# Designing a nanobody against FtsN

The target is the cell division protein FtsN, from Enterobacterales: MQPKPQETAKAKPAEKASSQRWMVQCGSFKGTDQAESVRAGLAFEGFESRITTGGGWNRVVIGPYKDRASADSTLKRLRSSGHSSCIPLSVGG

The starting nanobody, numbered sequentially along its chain: QVQLQESGGGLVQAGGSLRLSCAVSGITFSESSFYWYRQAPGKQRELVAIIFSSGSAYYADSAKGRFTISRDNTKNTVYLQMDNLKPEDTAVYYCNAYRIDVRYWGQGTQVTVSS

All structures and binding outcomes here are computed predictions, not measurements.

1. The first candidate makes two changes in the binder's CDR2 loop, Ile50→Thr and Ser54→Thr. Ile50 rests against the target's Ala40 and Phe44, while Ser54 hydrogen-bonds to its Glu36. Here's what the pair does: it sharply lowers predicted affinity. No reliable binding arrangement emerges. Lost hydrophobic contact at position 50 is a plausible cause, though the two changes can't be separated here.

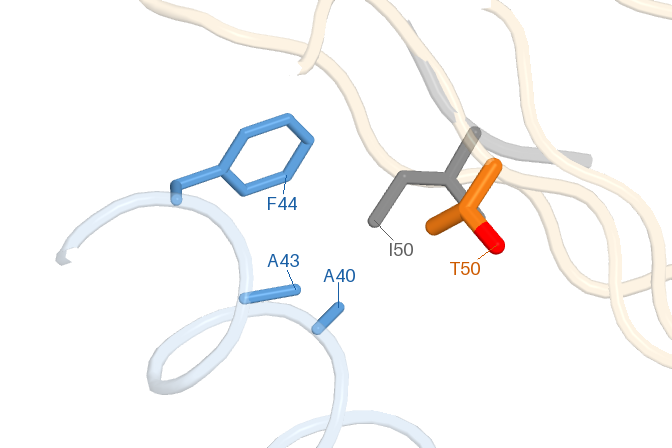
Ile50→Thr beside Ala40, Ala43 and Phe44, with the old side chain gray, the new one orange and target residues blue. Dashes in these pictures mark polar contacts in a single prediction; the text follows the consensus of the predictions, so the two can differ.

2. Ile50→Tyr puts an aromatic ring where the binder meets the target's Ala40 and Phe44. Once it is in the sequence, affinity is expected to be much lower. The nanobody finds no convincing fit, perhaps because tyrosine is too bulky for a space that suits isoleucine.

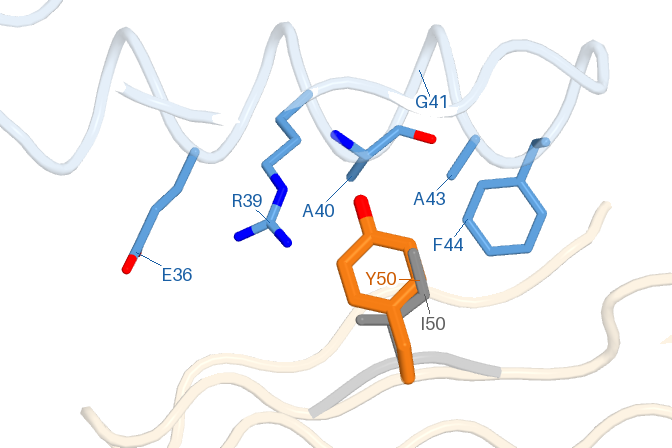
Ile50→Tyr overlaid on the incumbent's pose, near target Ala40, Ala43 and Phe44.

3. Tyr58→Asp replaces a CDR2 ring that lies across the target's Ser37, Ala40 and Phe44. The predicted effect on affinity is strongly detrimental, and the binder's placement becomes uncertain. A short, charged side chain probably cannot cover this largely nonpolar stretch of helix.

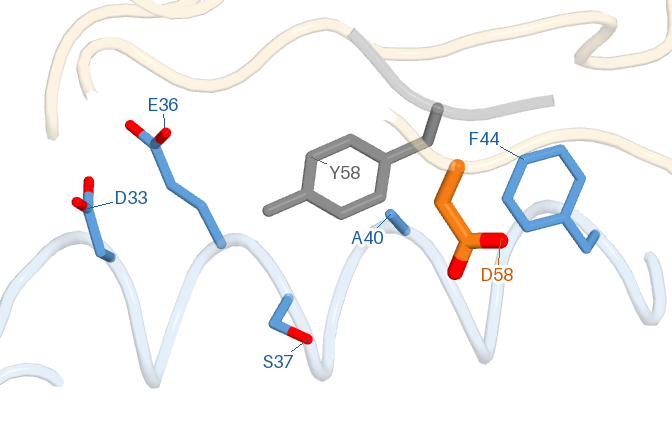
Tyr58→Asp near target Ser37, Ala40 and Phe44.

4. This candidate pairs Ser54→Thr, at the hydrogen bond to the target's Glu36, with Tyr98→Phe in CDR3, where the ring leans on the target's Arg39. In the model, the pair neither helps nor hurts binding appreciably, so the incumbent stays. Thr54 keeps the hydrogen bond and adds packing against Glu36, while Phe98 still touches Arg39. Threonine's apparent acceptability at 54 points to Ile50→Thr as the first candidate's problem.

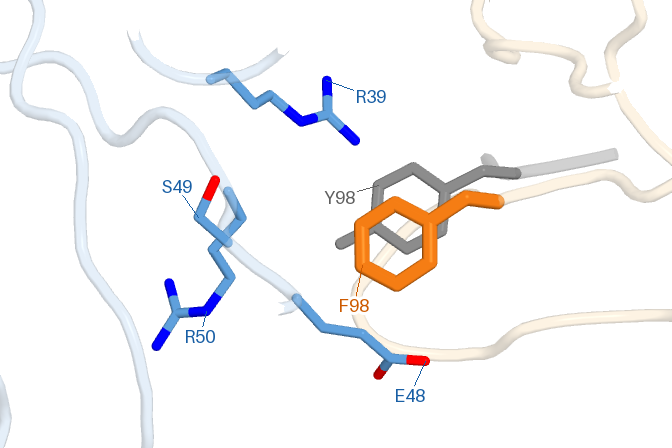
Tyr98→Phe near target Arg39, Glu48 and Arg50.

5. Tyr98→Gln swaps the ring beside the target's Arg39 for a flexible amide. The bottom line is improved predicted binding, and this becomes the incumbent. Gln98 hydrogen-bonds to Arg39 and to the backbone of the target's Ser49. This polar corner seems to favor a bonding partner over a ring that merely sits against it.

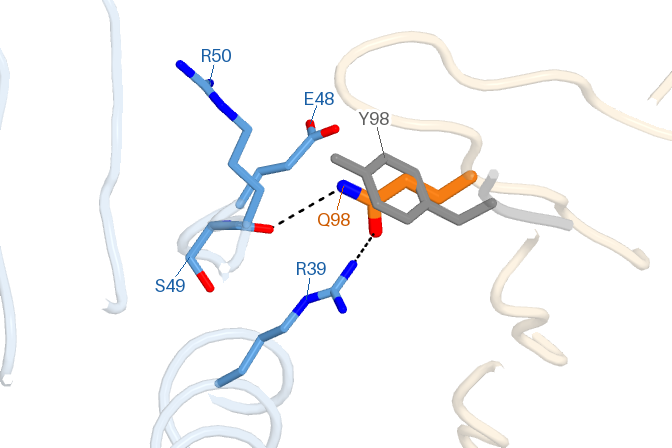
Tyr98→Gln near target Arg39 and Ser49.

6. Ser33→Leu enlarges a CDR1 residue that only grazes the target's Arg39. The change lowers predicted affinity substantially. The nanobody docks differently, with Leu33 against the target's Gly46, which suggests the original arrangement cannot accommodate the extra bulk.

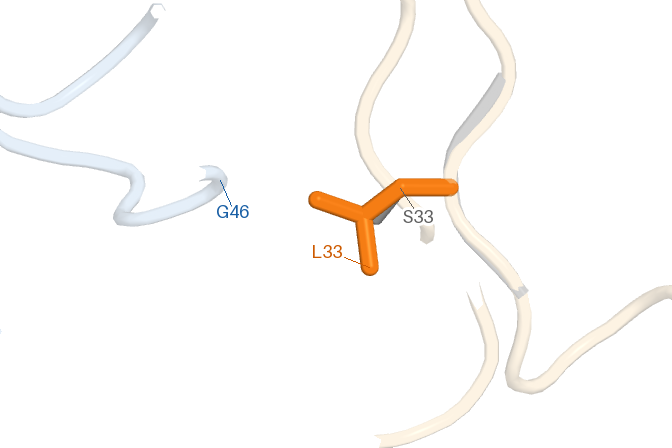
Ser33→Leu near target Gly46, with the incumbent overlaid on the new pose.

7. Tyr58→Trp enlarges the ring that, in the incumbent, covers the target's Glu36, Ser37, Ala40 and Phe44. With tryptophan in place, affinity is expected to be far lower. The complex has no dependable geometry, so aromatic character alone seems insufficient: the ring probably has to be the right size too.

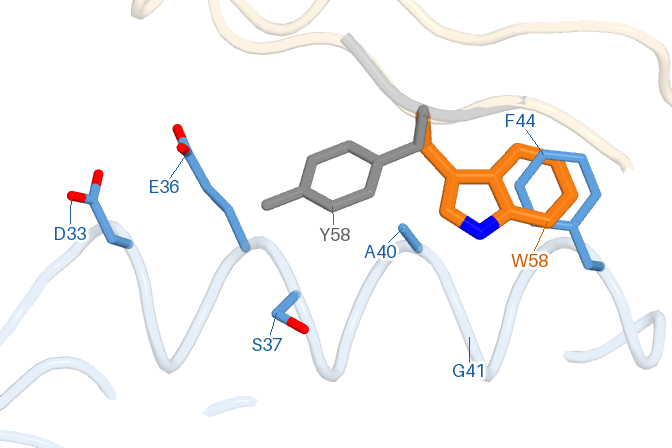
Tyr58→Trp overlaid on the incumbent's pose, near target Ser37, Ala40 and Phe44.

8. Ser56→Tyr changes another CDR2 serine that hydrogen-bonds to the target's Glu36. Its computed effect on affinity is very detrimental. Tyr56 instead touches and hydrogen-bonds to the target's Asp33, and the binder's Gln98 loses its bond to Arg39. The longer side chain appears to trade useful contacts for a poorer substitute.

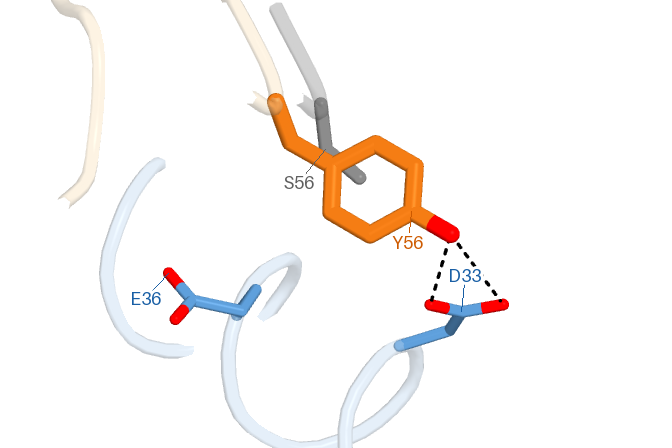
Ser56→Tyr near target Asp33 and Glu36.

9. Next come Ser54→Phe and Tyr58→His, altering a hydrogen bond to the target's Glu36 and the ring spanning Glu36, Ser37, Ala40 and Phe44. Together they hurt modelled binding. Phe54 touches Glu36 but cannot hydrogen-bond to it, and the smaller His58 contacts only Ala40. Either loss could be responsible.

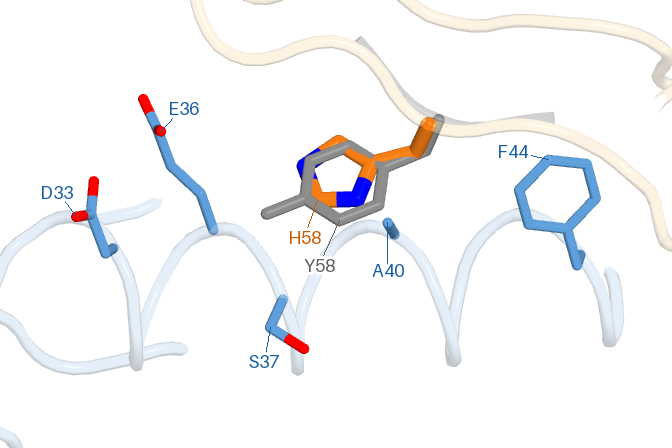
Tyr58→His near target Glu36, Ser37, Ala40 and Phe44.

10. Ser54→Arg arrives with Arg103→Ala in CDR3. The serine bonds to the target's Glu36, and Arg103 packs against and forms a salt bridge with its Glu48. The result is much poorer predicted binding. Arg54 reaches the target's Thr32 and forms a salt bridge with Asp33, while Ala103 makes no lasting contact. The new charge pair apparently cannot make up for what is lost at both sites.

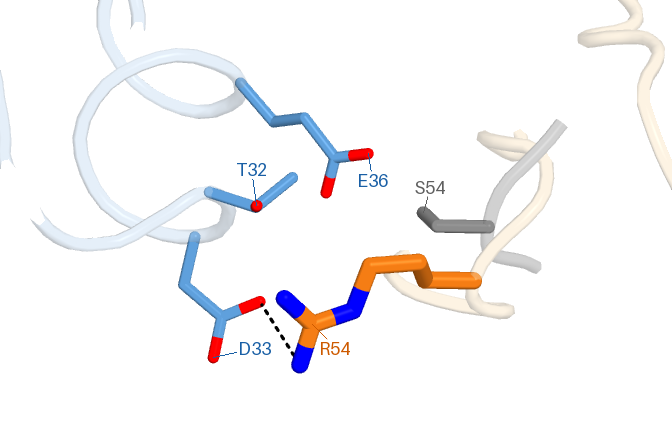
Ser54→Arg near target Thr32, Asp33 and Glu36.

11. Phe52→Tyr and Tyr58→Phe add a hydroxyl to one CDR2 ring and remove it from another. Phe52 lies against the target's Glu36, Arg39 and Ala40, and Tyr58 against Glu36, Ser37, Ala40 and Phe44. The pair raises predicted affinity, and both changes join the incumbent. Both rings keep their packing, Tyr52 adds a hydrogen bond to Ala40's backbone, and the binder's Gln98 gains one to the target's Glu48. Extra bonding at no cost in packing could explain the gain, but neither change is tested alone.

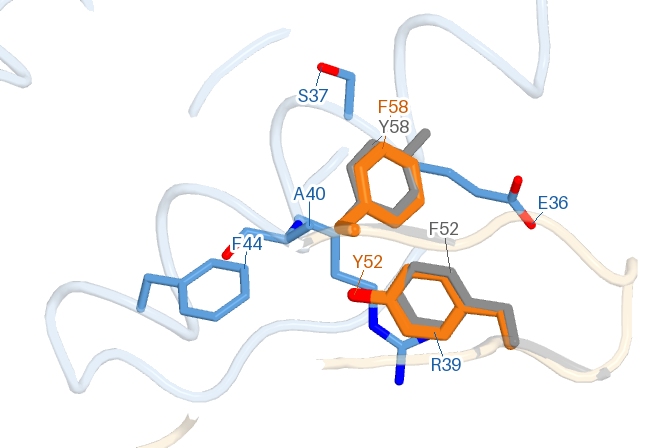
Phe52→Tyr and Tyr58→Phe near target Glu36, Arg39, Ala40 and Phe44, with the earlier binder overlaid on the new pose.

12. Ser54→Leu and Tyr59→Thr replace the serine bonded to the target's Glu36 and a CDR2 tyrosine that just brushes its Phe44. With both in the sequence, affinity is expected to be lower. Leu54 hardly reaches Glu36, and Thr59 remains marginal. The missing hydrogen bond is the visible loss, although Tyr59 might also support the binder's own structure.

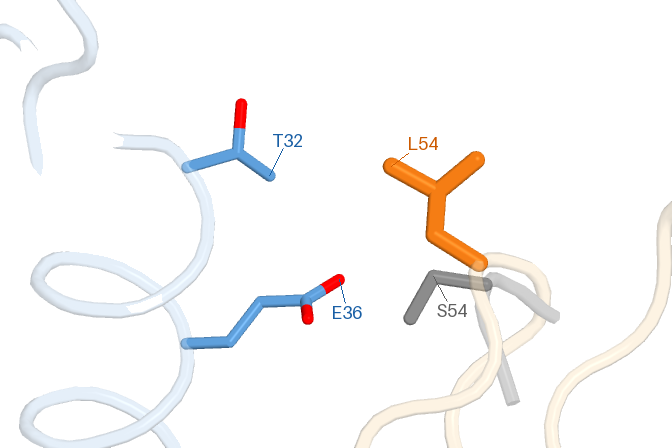
Ser54→Leu near target Thr32 and Glu36.

13. Ser54→Val and Phe58→Trp alter the Glu36 hydrogen bond and the ring over the target's Glu36, Ser37, Ala40 and Phe44. The predicted effect on affinity is severely detrimental, with no trustworthy docking. Valine has no hydroxyl to offer, but tryptophan may be enough to explain this, since it gave the same result alone in candidate 7.

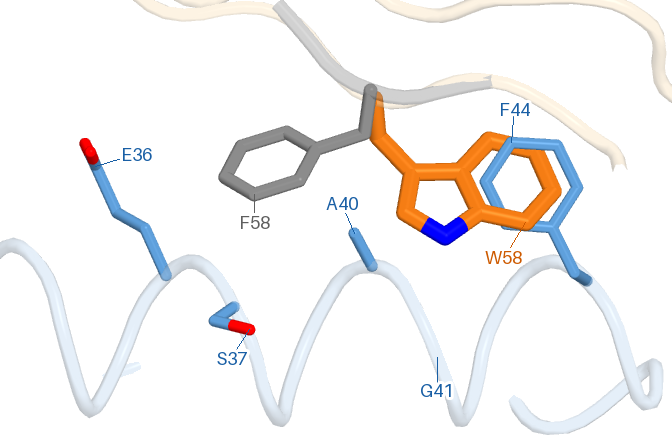
Phe58→Trp overlaid on the incumbent's pose, near target Ser37, Ala40 and Phe44.

14. Gln98→Glu and Ile100→Glu add two negative charges to CDR3. Gln98 currently hydrogen-bonds to the target's Glu48, while Ile100 has no consistent target contact. The pair helps modelled binding and is carried forward. Glu98 forms a salt bridge with the target's Arg39, and Glu100 stays out of steady contact. That bridge is the likeliest explanation, though a longer-range contribution from Glu100 can't be excluded.

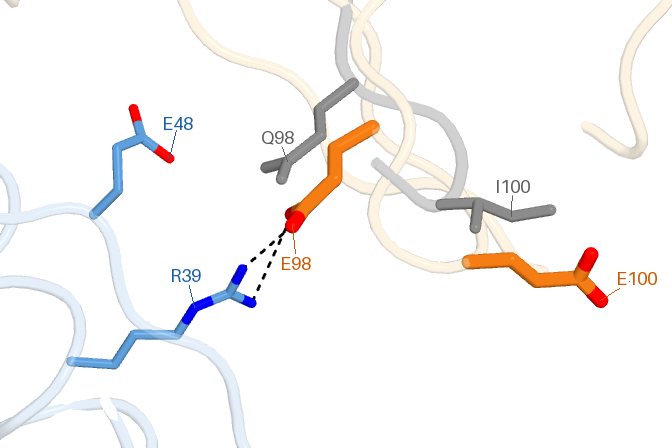
Gln98→Glu and Ile100→Glu near target Arg39 and Glu48.

15. Ile50→Glu and Arg103→His change the hydrophobic contact with the target's Ala40 and Phe44 and the salt bridge to its Glu48. The bottom line is far poorer predicted binding. The nanobody settles into no credible position, plausibly because burying a charge against that nonpolar patch is costly, although histidine could also play a part.

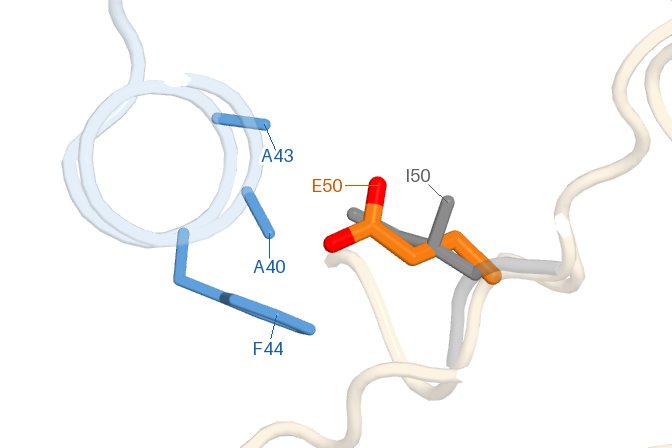
Ile50→Glu overlaid on the incumbent's pose, near target Ala40, Ala43 and Phe44.

16. Arg103→His alone replaces the salt-bridge partner of the target's Glu48. It leaves predicted affinity about the same, and the incumbent keeps its arginine. His103 packs against and hydrogen-bonds to Glu48, seemingly an adequate substitute, even though the binder's Asp101 now sits near that like charge. This implicates Ile50→Glu in the previous result.

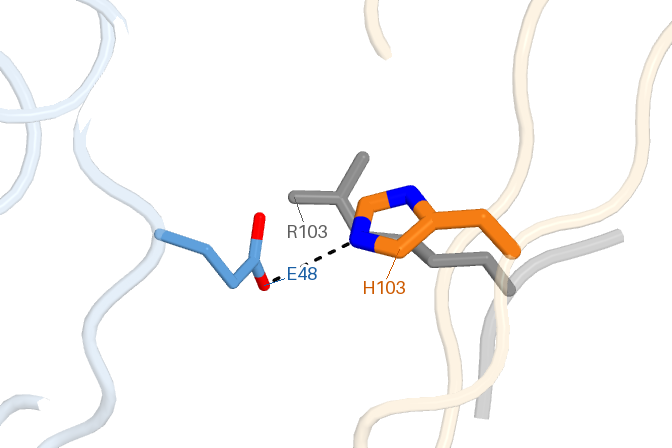
Arg103→His beside target Glu48.

The best design overall is candidate 14, which carries Phe52→Tyr, Tyr58→Phe, Tyr98→Glu and Ile100→Glu. It has a confidently modelled interface and is predicted to bind far better than the starting nanobody.

Its sequence is: QVQLQESGGGLVQAGGSLRLSCAVSGITFSESSFYWYRQAPGKQRELVAIIYSSGSAFYADSAKGRFTISRDNTKNTVYLQMDNLKPEDTAVYYCNAEREDVRYWGQGTQVTVSS

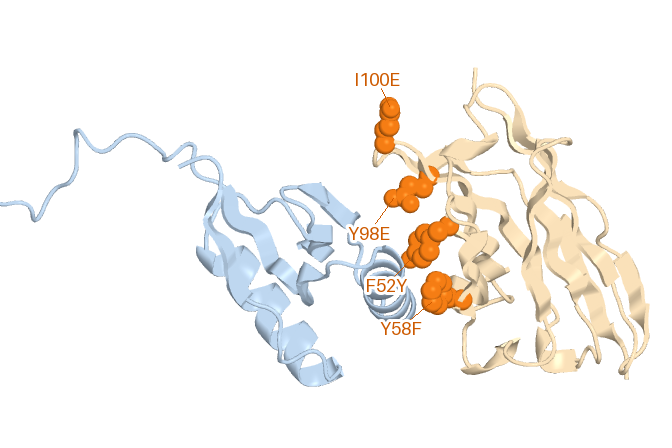
The final complex, with the target pale blue, the binder pale orange and side chains that differ from the start as orange spheres.

So what does FtsN want from a binder? The predictions favor closely fitted nonpolar side chains over its helical patch of Ala40, Ala43 and Phe44, supplied by the binder's Leu47, Ile50, Ala60 and aromatic rings at 52 and 58. Every replacement tried for Ile50, whether smaller, larger or charged, comes with a large predicted loss. Position 58 suits phenylalanine or tyrosine, while tyrosine at 52 also bonds to the target's backbone.

Around that patch, the predictions favor polar partners for the target's charges. Glu36 takes small hydroxyl-bearing residues: serine at binder position 56, and serine or threonine at 54. Arg39 is best matched by glutamate at 98, with glutamine also improving on tyrosine. Glu48 accepts arginine or histidine at 103.

The modelled results argue against bulk at binder positions 33 and 56, and against aspartate, tryptophan and possibly histidine at 58. Dropping the hydroxyl at 54 also looks unfavorable, though every such candidate carries a second change.